# Mutating a nanobody against a SUI1 domain-containing protein

An aspartate stands out on a helix of the target, a SUI1 domain-containing protein, with a second aspartate one turn away. A hydrophobic patch and a cysteine-rich loop completed the site occupied by a 125-residue nanobody. The structures here were modeled, not measured, so every effect on binding is a prediction.

Target sequence: MAKKAASFAALGGLVFSTDAGRHCPDCRQPVDACTCKQTVIPAGDGIARVRRESKGRGGKTVTTITGVPLAEDALKDLATTLKKRCGTGGALKDGIIEIQGDHVELLLAELIKHGFKAKKSGG

Starting nanobody: QVQLQESGGGLVQAGGSLRLSCAASGRTYSIAAMGWFRKAPGKEREFVAAIKWFIDKTYYADSVKGRFAFSRDNAKNTVYLQMNSLKPEDTAVYYCVASLRSKGYFPSEGFYDYWGQGTQVTVSS

Backbone model:
Amino acid sequence: MAKKAASFAALGGLVFSTDAGRHCPDCRQPVDACTCKQTVIPAGDGIARVRRESKGRGGKTVTTITGVPLAEDALKDLATTLKKRCGTGGALKDGIIEIQGDHVELLLAELIKHGFKAKKSGG
Amino acid sequence: QVQLQESGGGLVQAGGSLRLSCAASGRTYSIAAMGWFRKAPGKEREFVAAIKWFIDKTYYADSVKGRFAFSRDNAKNTVYLQMNSLKPEDTAVYYCVASLRSKGYFPSEGFYDYWGQGTQVTVSS
Repeated sequence: MAKKAASFAALGGLVFSTDAGRHCPDCRQPVDACTCKQTVIPAGDGIARVRRESKGRGGKTVTTITGVPLAEDALKDLATTLKKRCGTGGALKDGIIEIQGDHVELLLAELIKHGFKAKKSGG
Repeated sequence: QVQLQESGGGLVQAGGSLRLSCAASGRTYSIAAMGWFRKAPGKEREFVAAIKWFIDKTYYADSVKGRFAFSRDNAKNTVYLQMNSLKPEDTAVYYCVASLRSKGYFPSEGFYDYWGQGTQVTVSS
């Protein structure tokens, strides 16, 4: 039964990946009927802005990146890679990447390597 | 908004090698995945390889693992498919593909927003 993904289009003998089911993980429709192709890119001028910030009176330094012109899932991938590059933790919330520590110059260089327009903010 | 142009196809003997190139132009900074599909005569288009761009993770169809290698040149917005140990079964039109998404079922044609025109690869015995 599991050797072909045929339950939705009759057993046709087509070879698909043997991983996961044939449903889109986002919309739960069969992949052939999935309409999740539309992608939302955040509004803005397309320039990534990198800013050093202090969190609270404790004075922990974080570096934030705003305005990256990527869909949310791609932005999550980027954030994961940037955290690894910096060797620190961080978060993604509301389109803002936050990296612990002071990494403005490294992050500007990384963003430019990926083809983004980027600049230092507040500075 | 993104245009993809393949090159590097041709005729090669079995056991030989060939490198395909795909140059992306337009709004390439929004691309989150790129890959390759192929269409052989009488068969459905099938997934060959893909990369999730920002985590640099590559994936291969079982039929090409160990023989094909995906690589990229970010400065040129170009990806490559190095095809080694070619077999007559690899004869197909190869399509470069790109997606603005990284989440979803990436072996599916519907995952990809942009398709190149295709380049013919013919492997003779």

Numbering runs sequentially along each chain, without an antibody scheme. All mutations were in the nanobody, and each variant was built from and compared with the reference, the best design up to that point.

## CDR1 and the hydrophobic patch

Y29Q was predicted to strengthen binding and became the reference. Gln29 lay against the target's Pro69 and Phe116, as the tyrosine had, while the nanobody's Ala32 eased away from the target's Ala74. These contacts do not explain the gain, though they suggest that no ring was needed here.

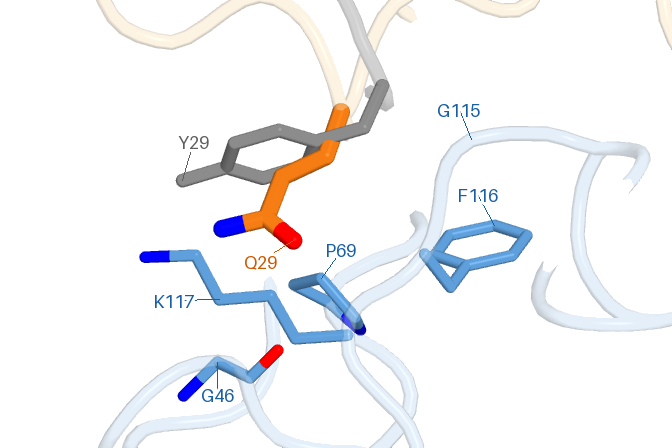
Y29Q beside the target's Pro69 and Phe116, with the old side chain gray, the new one orange and target residues blue. Only one of the repeated predictions is pictured each time, with dashes for its possible hydrogen bonds; the text follows the consensus of the predictions, so the two can differ.

Q29F was predicted to weaken binding. Phe29 kept the same partners, but the nanobody shifted. Its Lys103 and Gly104 reached the target's Asp26, and Lys103 also approached the target's Lys76, a potentially repulsive pairing. Since both aromatics fared worse than glutamine, this position may prefer a flexible, polar side chain.

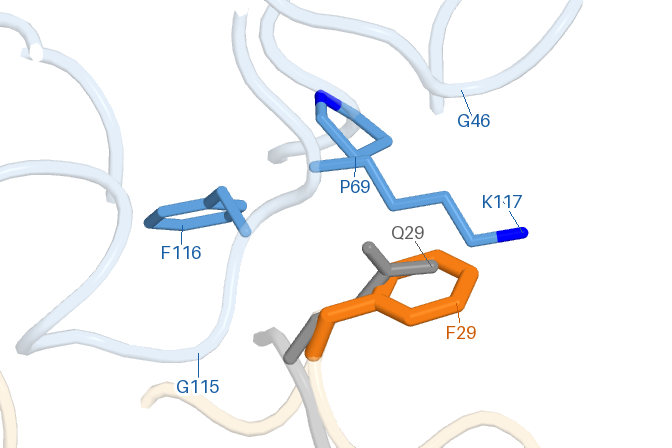
Q29F near the target's Pro69 and Phe116.

With A32P, the prediction was for weaker binding. Alanine had only grazed the target's Ala74, whereas proline rested against it, and the nanobody moved. Proline restricts the backbone and removes an amide hydrogen, which may have cost more than the closer contact returned.

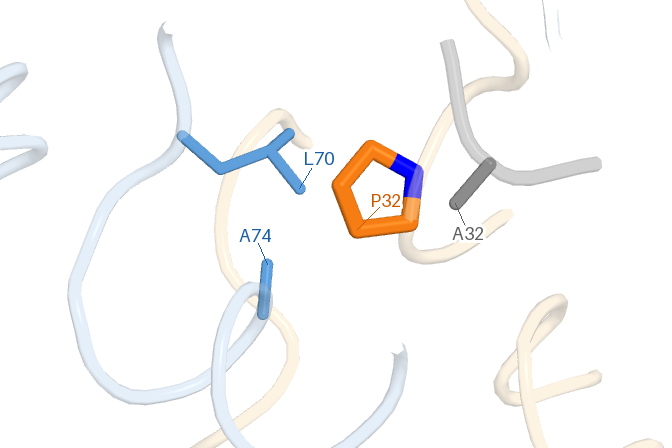
A32P beside the target's Leu70 and Ala74.

## CDR3 and the cysteine-rich loop

G104Y+G110Y was predicted to strengthen binding and was carried forward. Neither glycine had held a steady contact. In a changed orientation, Tyr110 met the target's Val31 and hydrogen-bonded through its backbone to Lys37, while Tyr104 found no lasting partner. The nanobody's Lys103 gained a salt bridge with the target's Asp26, and its Ala32 returned to the target's Ala74. Added surface and a stiffer loop could both have helped, but the two mutations were not separated.

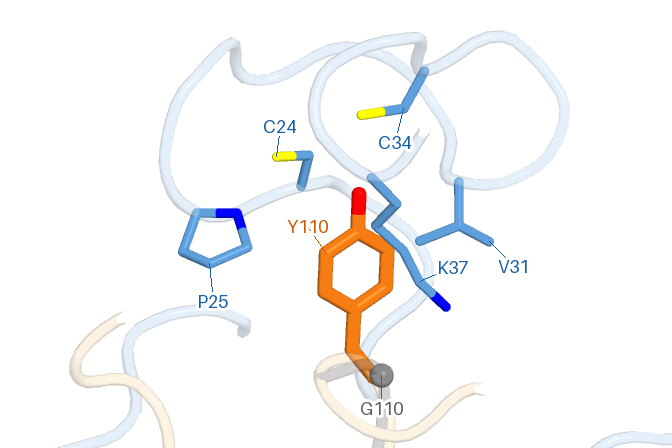
G110Y near the target's Val31 and Lys37, with the old nanobody superimposed on the new pose.

Y105P left predicted binding about the same, and the reference stayed. Tyr105 had leaned on the target's Pro25, and proline made no steady contact in its place. That ring contact apparently contributed little.

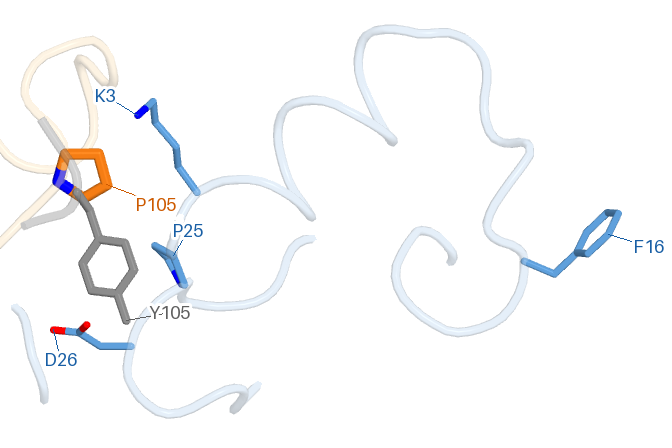
Y105P near the target's Pro25 and Asp26.

## The acidic helix and its flanks

I55M+S102G was predicted to weaken binding. Met55 kept isoleucine's contact with the target's Asp77 and extended to Thr80, and the nanobody's Lys52 formed a salt bridge with that aspartate. However, Ser102 had hydrogen-bonded to the target's Asp73 and Asp77, which glycine merely brushed. A small hydroxyl suits closely spaced carboxylates, so its loss is a plausible, though unisolated, cause.

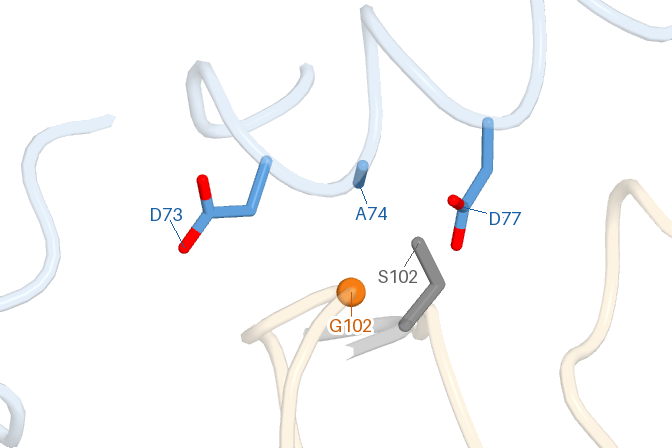
S102G facing the target's Asp73, Ala74 and Asp77.

For I55L+S102N+Y105I+P107Y, predicted binding hardly changed. Leu55 reached the target's Asp77 and Thr80, and Asn102 preserved hydrogen bonding to both helix aspartates, though not serine's bond to the Asp73 backbone. As the nanobody repositioned, Ile105 let go of the target's Pro25, Tyr107 took it up, and Phe111 met the target's Lys37. These exchanges seem to have balanced out.

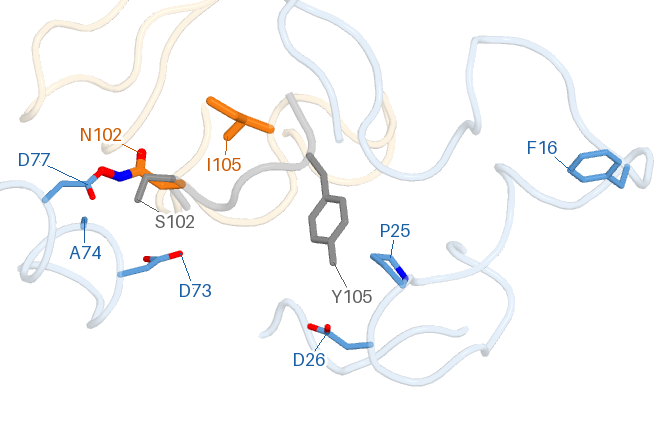
S102N and Y105I with the target's Pro25, Asp26, Asp73 and Asp77.

S30Y+I55F+R101K+Y110T was predicted to weaken binding greatly, and the complex could not be modeled reliably. In the reference, Ser30 had hydrogen-bonded to the backbone of the target's Pro69. Arg101 had bonded to the target's Cys36 backbone and formed a salt bridge with Asp73. The contacts of the nanobody's Ile55 and Tyr110 were also at stake, so no single mutation could be blamed.

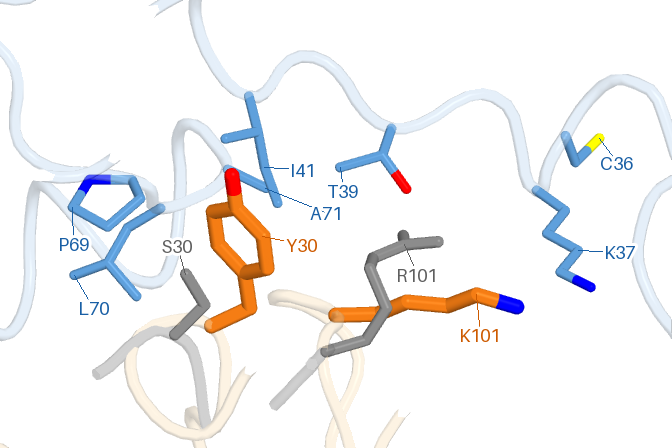
R101K and S30Y near the target's Cys36, Thr39 and Pro69.

S30T+I55L+Y105W+Y110D had little net effect on predicted binding. Thr30 traded the hydrogen bond to the target's Pro69 for simple contact, Leu55 added the target's Thr80, and Trp105 spanned its Pro25 and Val31. Asp110 still touched the target's Val31 but lost the backbone bond to Lys37. Broader nonpolar contact may have offset the missing hydrogen bonds.

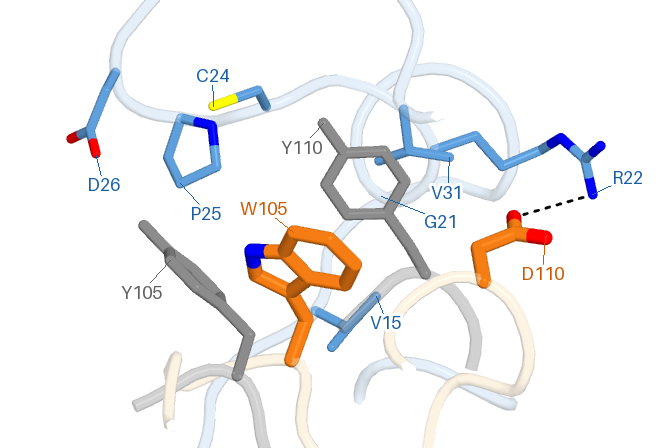
Y110D and Y105W near the target's Arg22, Pro25 and Val31.

Weaker binding was predicted for S102N+Y110L. Asn102 again engaged the target's Asp73 and Asp77 without the bond to the Asp73 backbone, and Leu110 kept the target's Val31 but not Lys37. Both losses had appeared in neutral variants, so the contacts give only a partial explanation. Perhaps nothing compensated for them this time.

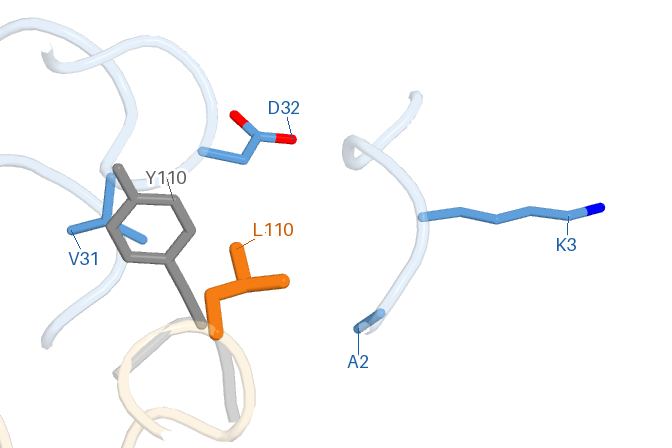
Y110L near the target's Val31 and Asp32, with the old nanobody superimposed on the new pose.

I55Y was predicted to weaken binding sharply, leaving no trustworthy placement of the nanobody. Ile55 had sat against the target's Asp77, where leucine and methionine had also fitted. A rigid aromatic ring may be too bulky so close to the helix, which would also agree with the poor result for the variant carrying Phe55.

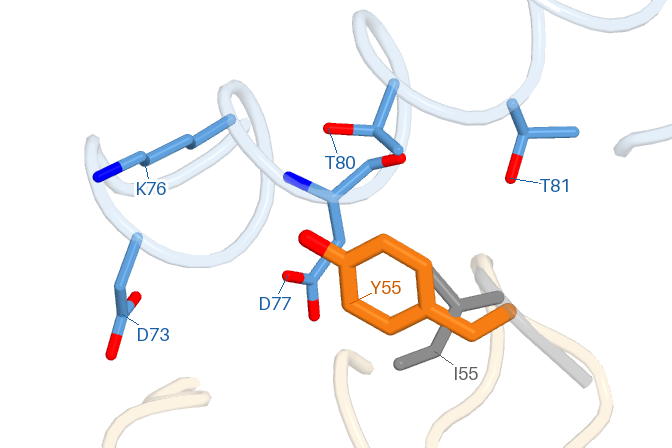
I55Y superimposed on the earlier pose, beside the target's Asp77, Thr80 and Thr81.

## The Lys37 edge and the helical pocket

D113N made no clear difference to predicted binding. Asp113 had formed a salt bridge with the target's Lys37, while asparagine scarcely reached it. Water competes well for surface charges, which may be why this pair was dispensable.

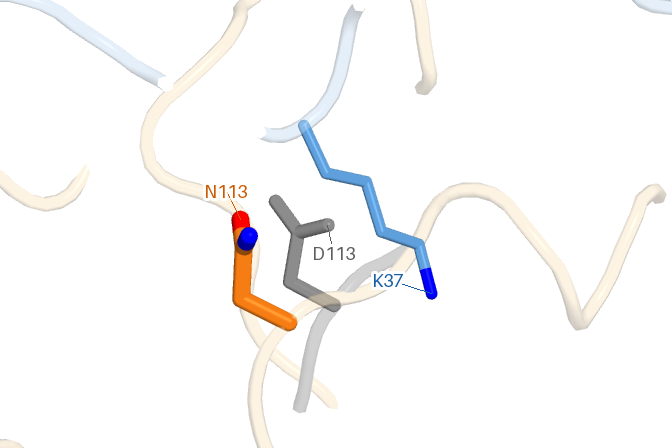
D113N beside the target's Lys37.

Predicted binding also held level with S30T+F54Y+R101L+E109D. Tyr54 occupied phenylalanine's pocket among the target's Leu70, Leu78, His114 and Phe116, losing only Ala74. Leu101 gave up arginine's bonds to the target's Cys36 and Asp73 and lay along Lys37 and Thr39. Previously unengaged position 109 gained a salt bridge with the target's Arg22, and Tyr110 reached the target's Cys34. These gains may have offset the losses, which included a looser hold of Gln29 and Thr30 on the target's Pro69 and Ser102's bond to the target's Asp73 backbone.

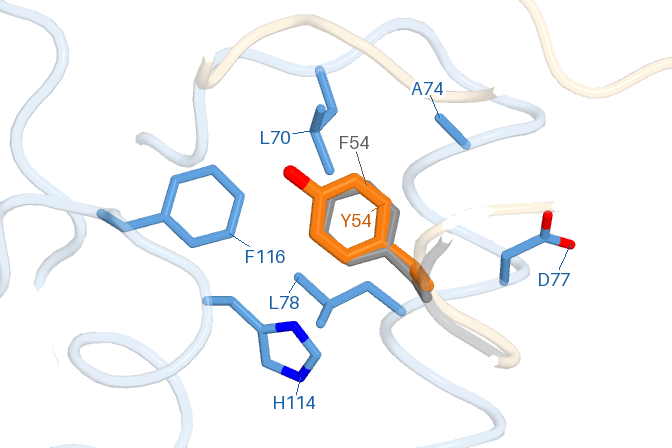
F54Y among the target's Leu70, Leu78, His114 and Phe116.

S30I+Y105N+F111I+D113N was predicted to strengthen binding and became the reference. The nanobody resettled, with Ile30 exchanging serine's hydrogen bond for nonpolar contact with the target's Ile41 and Pro69. The Asn105 backbone and Ser108 hydrogen-bonded to the target's Asp26, and Asn113 to the target's Lys37 backbone. Tyr104 now met the target's Cys36, while Ile111 only skimmed that loop.

In exchange, the nanobody's Arg101, Lys103 and Tyr110 lost their respective bonds to the target's Cys36, Asp26 and Lys37. Isoleucine suits its hydrophobic neighbors, but the gain belongs to the combination, in which only D113N had been tested alone.

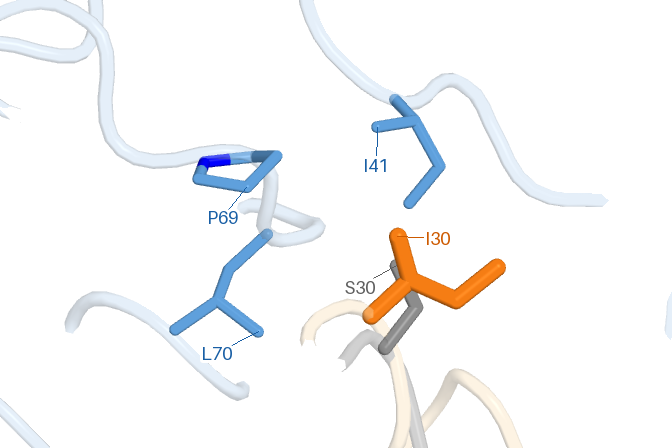
S30I beside the target's Ile41, Pro69 and Leu70.

A large loss of binding was predicted for F54L+I55V+I111M+Y112D, whose modeled complex was too uncertain to interpret. Phe54 had filled the hydrophobic pocket and Ile55 had adjoined the target's Asp77, whereas Ile111 and Tyr112 had made only glancing contacts. The smaller CDR2 side chains may have underfilled the site, although the CDR3 mutations could also have contributed.

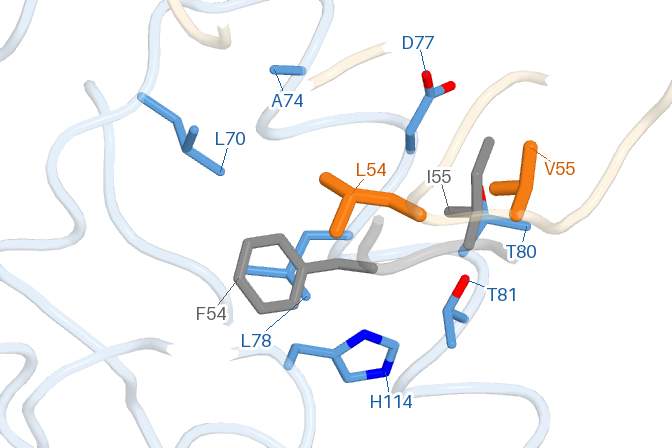
F54L and I55V near the target's Leu70, Asp77, Leu78 and His114.

I55M+Y104G was predicted to bind about as well as the reference and was not kept. Met55 again added the target's Thr80, and the nanobody's Lys52 paired with the target's Asp77. Gly104 surrendered tyrosine's contacts with the target's Asp26 and Cys36. Nearby, Leu100 reached the target's Ile41, and Arg101 moved its hydrogen bond from the target's Gln38 to Cys36 while loosening against Asp73. Methionine's tolerance here pointed further toward S102G as the cause of the earlier loss.

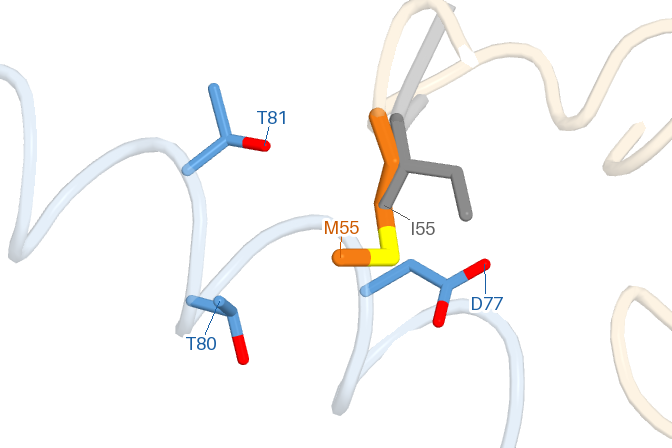
I55M beside the target's Asp77, Thr80 and Thr81.

## The whole interface

The best design carried Y29Q+S30I+G104Y+Y105N+G110Y+F111I+D113N. Its complex was modeled with confidence, and it was predicted to bind far more strongly than the starting nanobody.

Final nanobody: QVQLQESGGGLVQAGGSLRLSCAASGRTQIIAAMGWFRKAPGKEREFVAAIKWFIDKTYYADSVKGRFAFSRDNAKNTVYLQMNSLKPEDTAVYYCVASLRSKYNFPSEYIYNYWGQGTQVTVSS

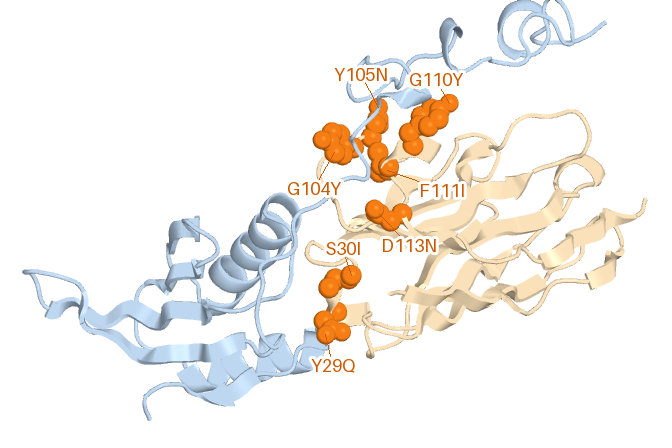
The final complex, with the target pale blue, the nanobody pale orange and side chains that differ from the start as orange spheres.

The predictions favor an aromatic residue at nanobody position 54, filling the pocket of the target's Leu70, Leu78, His114 and Phe116, with an aliphatic neighbor such as isoleucine, leucine or methionine at 55. They favor a small hydrogen-bonding side chain at 102, preferably serine, facing the target's Asp73 and Asp77. The nanobody's Arg101 complemented that acidic surface, although it was replaceable in one combination.

At the flanks, the models favor glutamine at nanobody position 29 and, within the combinations tested, isoleucine at 30 against the target's Ile41 and Pro69. The preferred CDR3 offered hydrogen bonds to the target's Asp26 and Lys37 and set its Tyr110 against the target's Pro25 and Val31, within bonding distance of Arg22. The predictions argue against aromatics at nanobody positions 29 and 55 and proline at 32 and, less certainly, against glycine at 102 or shrinking 54 and 55 together.